The target was a bacterial DUF4426 domain-containing protein.

Target sequence: MKNLKNTLIWASAFFFLTLGAVSQAGSINKTSKEYADHIVYYNAFPTDSLPSQMTKQYGLKRSKNYAMINISVMEKGAGVPTGVKSQVTGQLKNLMGQSRALEFREIKEGQAVYYIAQIGVQSKEVVNFSIDIIPEGSKEKYEIKFSKKF

Starting sequence of the 90-residue minibinder: MSKKEEKEKIIYEIYEILKEEKNNPEVMQQRPKLFFEPGEPNDEVAAAVIKAAEKIEDKEKRKKLLELYLKLLEDGEEELKEYIEELKKQ

Predicted structure:
């Protein structure tokens, strides 16, 4: 019994670390931030990380020289968090201080709502993202800042 | 068919299964990690697949999802593969 629990705990700890729900106590989530009423999932990665059919579906250029930024805003409630429409704006800066605005598109798939933007990137470029999110029906403004090296 | 093309097909099949669950909030909360994470299997993708599979009520769909992911893990860690094989039996 205890050995089976230790094996499942090992696999659960692995699983927990990759869920992105908790950022402390052996769980670091660089792709989410939790607030009182919402959870925001965010990431940026090269578009050649996606299957070609998916990039075609979402009108992305599949290349190591393009990155997609993904924002998903989930509203907490009595049950499982669900996607919520939001105003999502942002910009990026490279290390030389050059700034570009992010242009997000909303995608709705059932109860999922998320926002994608595409940017051109160069190999080994470090990009600083600054993203503002206002969930619909909320007076809160969330600020997400993160860096990514491409 | 190249190995890269075969993996892309498997990833697309996984995506289509999860898309069938688009009205299941417990599955869909995992999808941002699966749909927009890098395409190669990693710890974050593995956890998202496992958590989604645990919340799929249709046992045949859940089993198919886990089988597809196992194909992606052909060179992955044996402990992860063993864990997913155990989940498949449930």
């Amino acid at each position: 019994m205890k050995n089976l629990k230790n094996t499942l705990i090992w696999a659960s700890a692995f699983f927990f670390l990759t869920l992105g729900a908790v950022s402390q106590a052996g769980s670091i989530n660089k792709t989410s931030k939790e607030y009182a009423d919402h959870i925001v999932y965010y990431n940026a990665f090269p578009t050649d990380s996606l299957p070609s059919q998916m990039t075609k579906q979402y009108g992305l250029k599949r290349s190591k020289n393009y990155a997609m930024i993904n924002i998903s805003v989930m509203e907490k409630g009595a049950g499982v968090p669900t996607g919520v429409k939001s105003q999502v704006t942002g910009q990026l800066k490279n290390l030389m201080g050059q700034s570009r605005a992010l242009e997000f598109r909303e995608i709705k798939e059932g109860q999922a709502v998320y926002y994608i933007a595409q940017i051109g990137v160069q190999s080994k470029e470090v990009v600083n993202f600054s993203i503002d999110i206002i969930p619909e029906g909320s007076k809160e403004k969330y600020e997400i800042k993160f860096s990514k090296k491409f | 068919m190249s190995k890269k093309e075969e993996k892309e097909k498997i990833i697309y099949e996984i995506y289509e299964i999860l898309k069938e669950e688009k009205n299941n909030p417990e599955v869909m909360q995992q999808r941002p990690k699966l749909f927009f994470e890098p395409g190669e299997p990693n710890d974050e993708v593995a956890a998202a697949v496992i958590k989604a599979a645990e919340k799929i009520e249709d046992k045949e769909k859940r089993k198919k999802l886990l089988e597809l992911y196992l194909k992606l893990l052909e060179d992955g860690e044996e402990e992860l593969k063993e864990y997913i094989e155990e989940l498949k039996k449930q």

All structures and binding effects described here were inferred by computation, and none was measured.

The first design introduced D43->N in a binder loop, and predicted engagement of the target remained essentially unchanged. The change removed a negative charge while preserving side-chain size. Neither version could be placed reliably on the target, and the starting sequence remained the parent sequence, the one on which further changes were made.

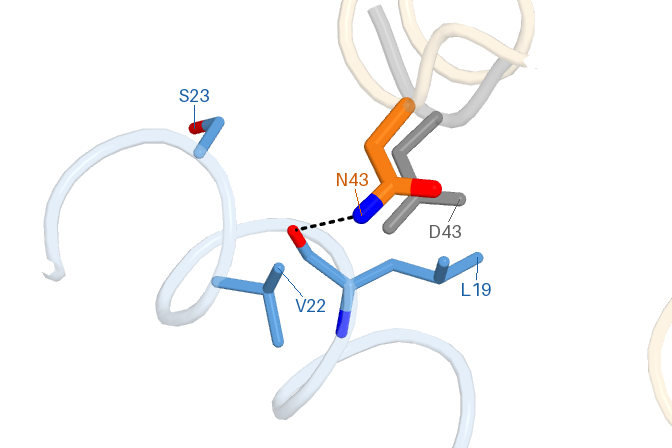
Binder change D43->N near target L19, V22 and S23, with the parent overlaid on the new pose, the old side chain in gray, the new one in orange and target residues in blue. In every panel, a dashed line is a polar contact in that particular model; some don't hold up in repeat predictions, and the text doesn't count them.

Bearing E44->L in helix 3, the binder was predicted to bind less strongly than the parent sequence. An acidic side chain had become hydrophobic, but with the binding mode uncertain before and after, no contact could account for the decline. The change was discarded.

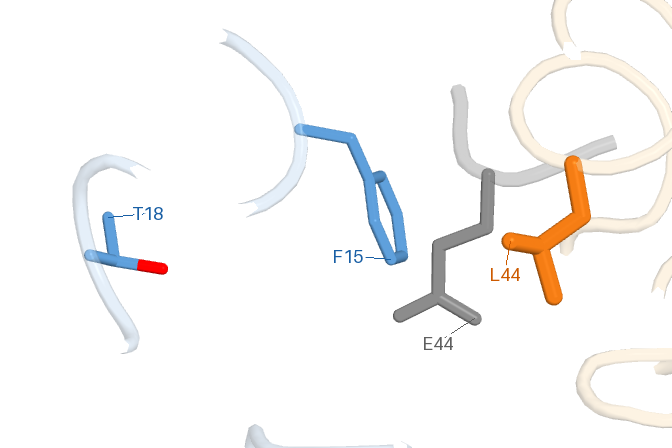
Binder change E44->L, with target F15 and T18.

Binding after K4->A in helix 1, D43->Q in the loop and K51->L in helix 3 was predicted to stay about the same. Binder Q43 rested against target A21, while A4 and L51, each replacing a positively charged residue, made no lasting contact with the target. None of the three changes was kept.

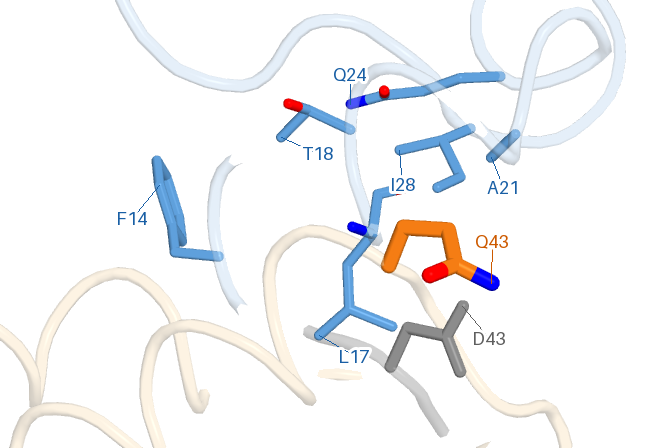
Binder change D43->Q, with target residues including L17, T18, A21 and Q24.

For the binder carrying E8->Y in helix 1, E37->D in helix 2 and E79->L in helix 5, the computed association was disfavored relative to the parent sequence. The design exchanged two acids for more hydrophobic residues and shortened a third. Its placement was uncertain, and the loss could not be assigned to any one change. All three were dropped.

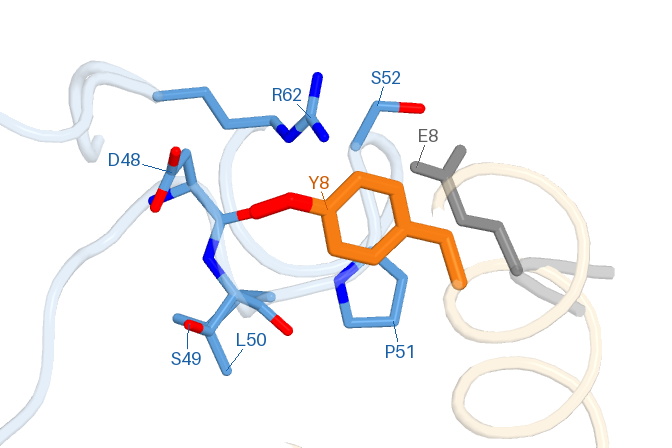
Binder change E8->Y, with target residues including D48, P51 and R62.

Predicted engagement waned in the design combining Y12->F in helix 1, P25->S in helix 2 and K51->D in helix 3. These changes removed a hydroxyl, relaxed a backbone constraint and reversed a charge, respectively. No dependable complex emerged to suggest which mattered, and the parent sequence was retained.

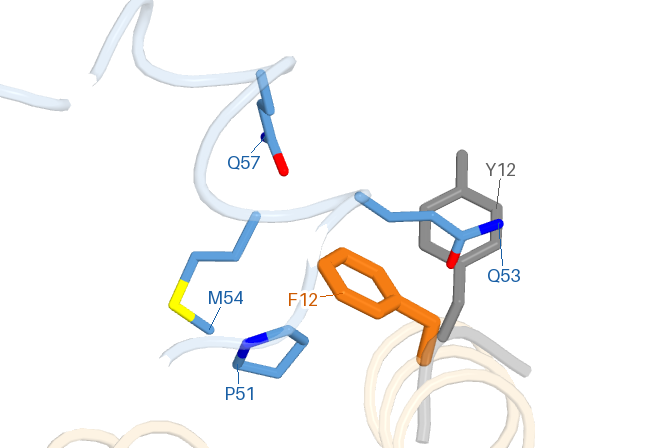
Binder change Y12->F, with target P51, Q53, M54 and Q57.

With R31->K in helix 2, the binder was expected to bind about as strongly as before. Lysine preserved the positive charge, which may explain the tolerance, although neither version had a well-defined position on the target. Binder R31 was kept.

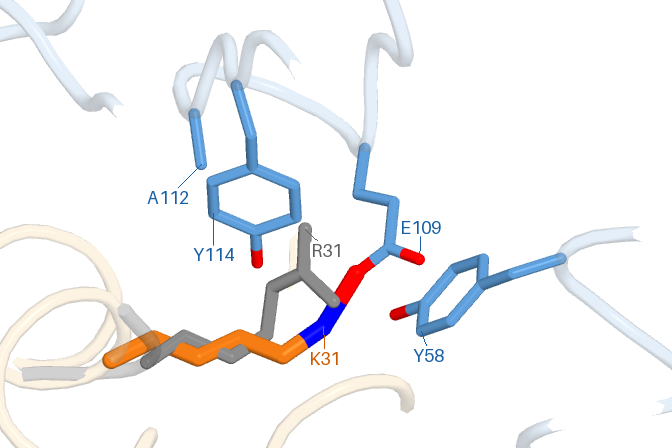
Binder change R31->K, with target Y58, E109, A112 and Y114.

Modelled binding was reduced after Y15->K in helix 1. An aromatic ring gave way to a flexible, charged chain, possibly removing useful packing surface, but the models were too uncertain to identify a lost contact. Binder Y15 stayed.

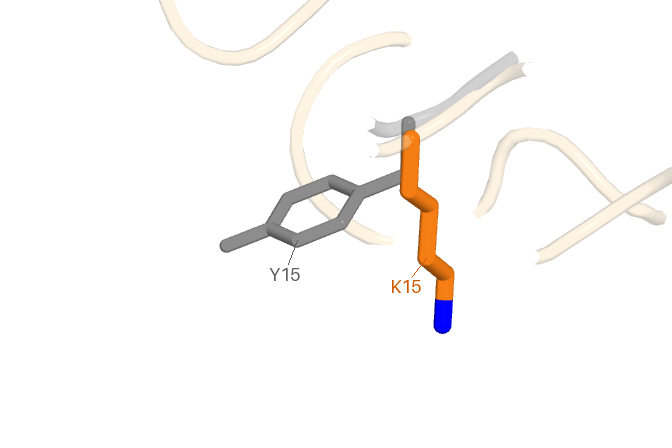
Binder change Y15->K, with the parent overlaid on the new pose and no target residue near enough to be drawn.

For the design carrying F36->L in helix 2, D43->E in the loop and E44->F in helix 3, predicted association was less favorable than for the parent sequence. As with E44->L, a large hydrophobic residue occupied binder position 44, but the accompanying changes and an unresolved binding mode left the cause open. The design was set aside.

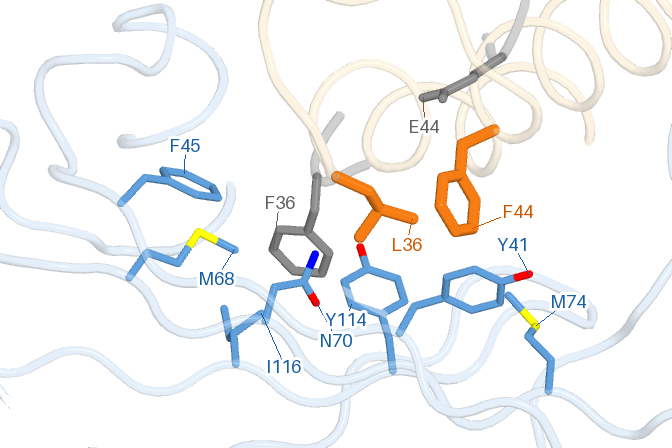
Binder changes F36->L and E44->F, with target residues including Y41, F45, N70 and Y114.

Computed engagement of the target by the A47->R variant persisted largely unchanged. Despite its length and charge, the new arginine in helix 3 found no consistent partner on the target, in keeping with the neutral result. It was not carried forward.

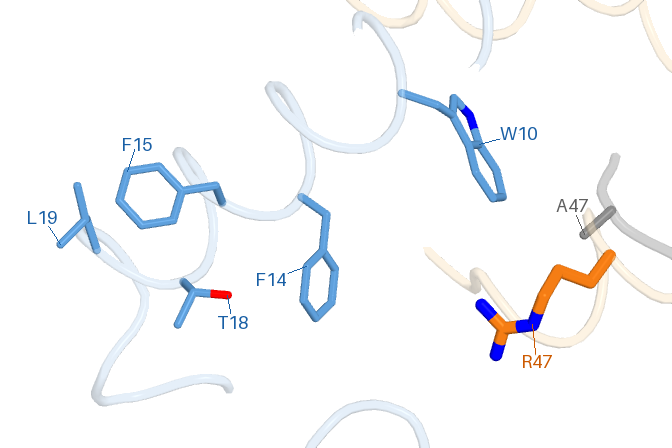
Binder change A47->R, with target W10, F14, F15, T18 and L19.

Bearing M28->R in helix 2, the binder was predicted to hold the target less strongly. A charged group may have been less suitable here than the nonpolar methionine, though neither complex was defined well enough to show why. The parent sequence stood.

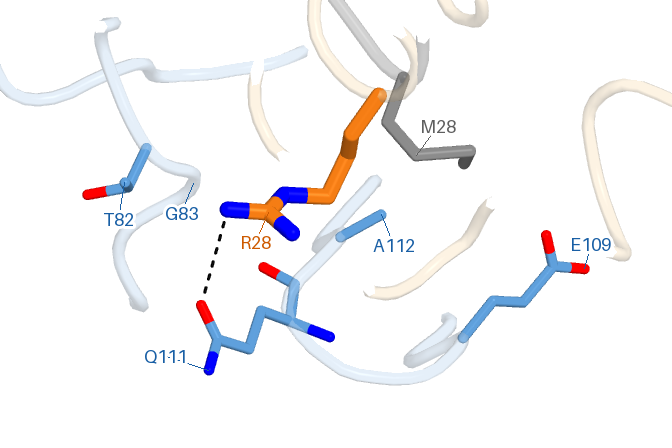
Binder change M28->R, with target residues including T82, E109, Q111 and A112.

Predicted binding after K4->R in helix 1 was about the same. The positive charge was conserved, and the binder's placement stayed uncertain. The starting sequence therefore continued as the parent sequence.

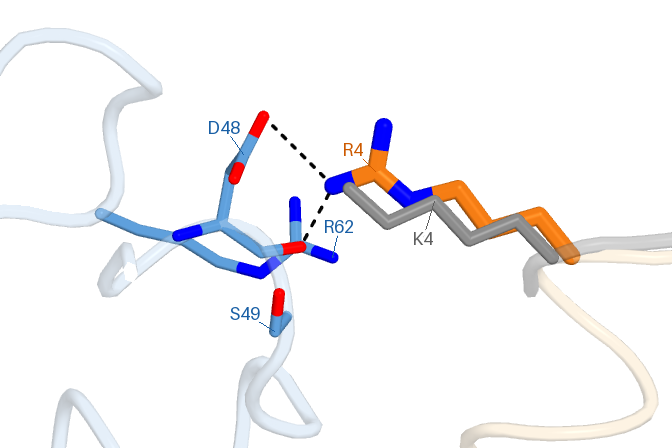
Binder change K4->R near target D48, S49 and R62, with the parent overlaid on the new pose.

For the binder carrying F36->N and E37->N in helix 2 and P38->I in the following loop, predicted association was favored over the parent sequence. Where the parent had lacked a reliable binding mode, binder N36 now lay against target strand residues Y41, Y42 and N43. It formed hydrogen bonds to the backbone of target T31 and to target N70, and its own backbone bonded to target N43. Binder I38 met the hydrophobic target residues F45 and M54, whereas binder N37 only grazed target T31.

An amide can both donate and accept hydrogen bonds, which plausibly suited this polar patch better than a phenyl ring, and isoleucine offered a branched nonpolar surface to the patch beside it. The design did not separate these contributions. All three changes entered the parent sequence.

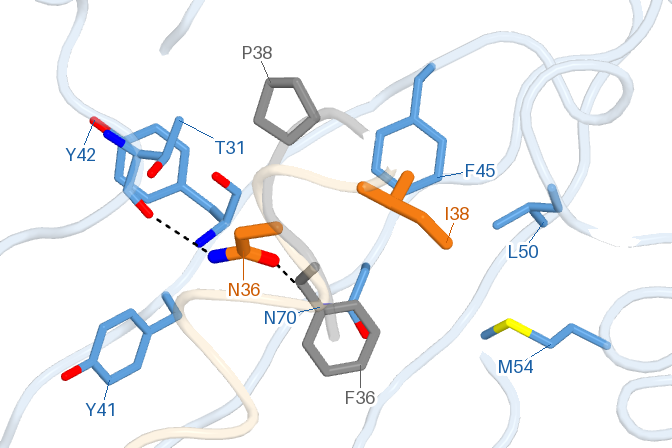
Binder changes F36->N and P38->I near target T31, Y41, F45, M54 and N70, with the parent overlaid on the new pose.

Modelled engagement by the I38->A variant weakened relative to this new parent sequence. In the binder loop, isoleucine had reached target F45 and M54, whereas alanine touched only target S49. A contact gained between binder K19 and target E109 evidently did not compensate. The result suggested that position 38 needed enough nonpolar bulk to cover the hydrophobic patch, and I38 was retained.

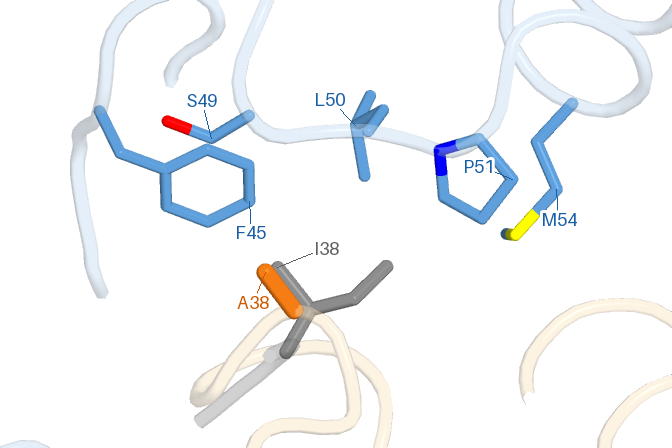
Binder change I38->A, with target F45, S49, L50, P51 and M54.

With Q29->R in helix 2, the binder was computed to bind less strongly. Glutamine had leaned on target V80, while arginine instead hydrogen-bonded to the backbone of target G77 and contacted target T82. Binder E26 also lost its contact with target V80. Packing around this loop valine thus appeared to be worth more than the new hydrogen bond, and the change was rejected.

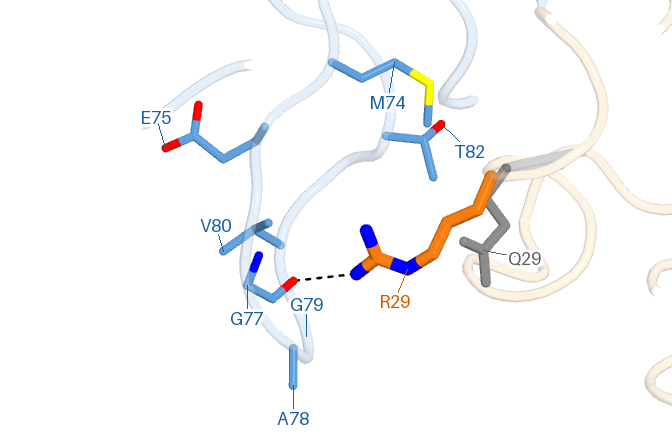
Binder change Q29->R, with target residues including G77, V80 and T82.

Binding after E8->D in helix 1 was predicted to improve. Both acids lay against target P51 and formed a salt bridge with target R62, so the local contacts did not explain the gain. Elsewhere, binder K22 and M28 gained contacts with target E109 and Q111, respectively, and binder R31 hydrogen-bonded to target Y58, while binder N36 lost its packing against target Y41. The shorter side chain may have let the binder settle differently while preserving the charge pair. D8 joined the parent sequence.

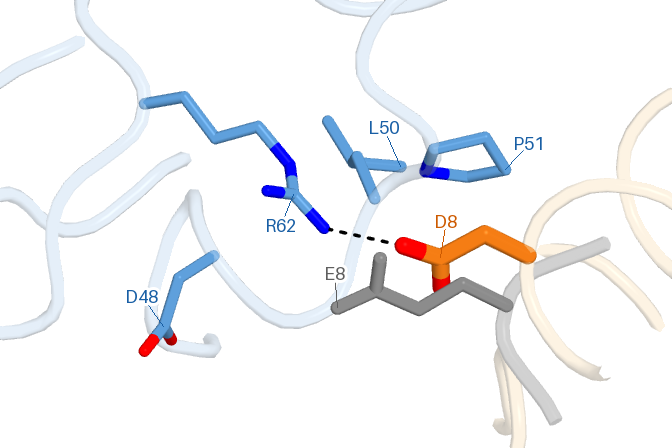
Binder change E8->D, with target D48, L50, P51 and R62.

For the binder carrying E26->A in helix 2, modelled association was disfavored relative to the parent sequence. Glutamate had rested against target V80, which alanine scarcely reached. The hydrogen bond from binder Y12 to target Q57 and the contact between binder K22 and target E109 also disappeared. The methylene groups of glutamate probably supplied packing surface for the valine, a role that even a charged residue can fill. E26 was kept.

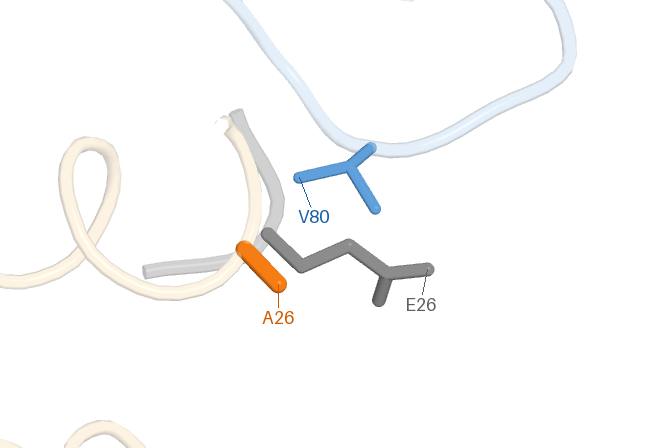
Binder change E26->A, with target V80.

Predicted engagement of the target intensified with P32->I in helix 2. Proline had contacted target Y41 and S72. Isoleucine kept the first of these and exchanged the second for target M74, A112 and Y114, a largely nonpolar and aromatic surface that likely suited its branched hydrocarbon chain. Removing a proline from within the helix may also have helped by restoring a backbone hydrogen-bond donor.

Elsewhere, binder K19 and M28 gained contacts with target E109, and binder P25 with target T82. Binder Y12 lost its hydrogen bond to target Q57, and binder K22 and Q29 parted from target E109 and V80, respectively. I32 was carried forward.

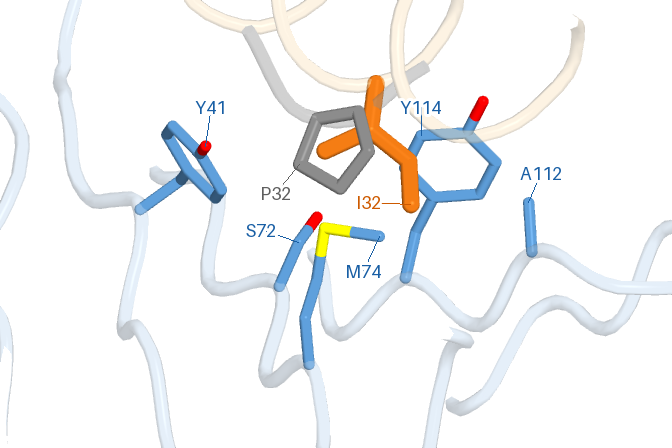
Binder change P32->I, with target Y41, S72, M74, A112 and Y114.

Bearing N36->H in helix 2, the binder was expected to bind with roughly unchanged strength. Asparagine had hydrogen-bonded to the backbone of target T31, Y42 and N43, and to target N70. Histidine bonded instead to the backbone of target Y41 and N70, kept the bond from its own backbone to target N43, and extended its packing from target Y41 and Y42 to N43, N70 and S72. Binder L80 gained a contact with target F14, while binder M28 and F35 lost theirs with target A112 and N70, respectively. One polar network apparently substituted for another, and N36 stayed in the parent sequence.

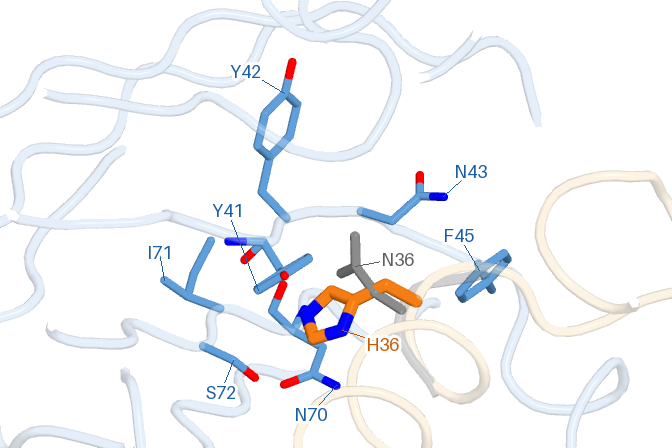
Binder change N36->H, with target residues including Y41, Y42, N43, N70 and S72.

Computed binding improved after E44->G in helix 3. Neither residue was in sustained contact with the target, but binder Q29 regained target V80 and binder E40 formed a hydrogen bond to target N43. Leucine had also removed this charge and had fared worse, albeit in the starting sequence, so charge loss alone was an unlikely explanation. The small size or backbone freedom of glycine may have let the preceding loop adjust. The change was kept.

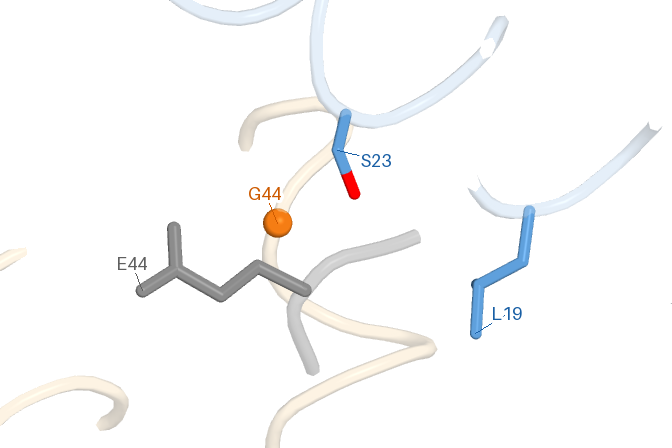
Binder change E44->G, with target L19 and S23.

This last design was the best overall, combining E8->D, P32->I, F36->N, E37->N, P38->I and E44->G. Its predicted binding was far better than that of the starting sequence, and its interface was modelled with confidence.

Final sequence: MSKKEEKDKIIYEIYEILKEEKNNPEVMQQRIKLFNNIGEPNDGVAAAVIKAAEKIEDKEKRKKLLELYLKLLEDGEEELKEYIEELKKQ

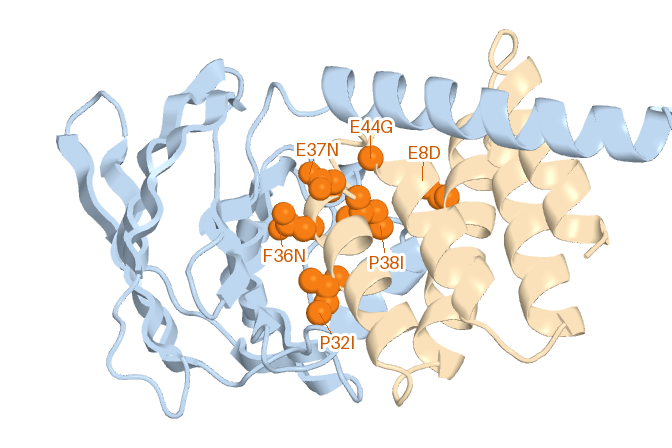
The whole final complex, with the target in pale blue, the binder in pale orange and side chains that differ from the start as orange spheres.

Taken together, the predictions favored a binder that laid helix 2 and the following loop across the target's strands, with hydrophobic side chains flanking a polar one. Isoleucine was preferred at binder position 32, against target Y41, M74, A112 and Y114, and at position 38, against target F45, L50 and M54. Between them, position 36 suited a residue able to hydrogen-bond to the target backbone, with asparagine and histidine serving about equally. Binder F35, which was never varied, lay against a broad, mostly hydrophobic surface including target M54, Y58, M68, Y114 and I116.

Around this center, the favored model paired opposite charges: binder D8 with target R62, binder R31 with target E109 and binder E40 with target K148. At position 8, the shorter acid was preferred. Binder E26 and Q29 covered target V80, binder Y12 and Y15 set aromatic rings against target M54, and glycine was favored at binder position 44 without direct contact. The predictions argued against trimming binder positions 26 or 38 to alanine and against arginine at 29. On the less certain evidence of the starting sequence, they also disfavored lysine at 15, arginine at 28 and leucine at 44.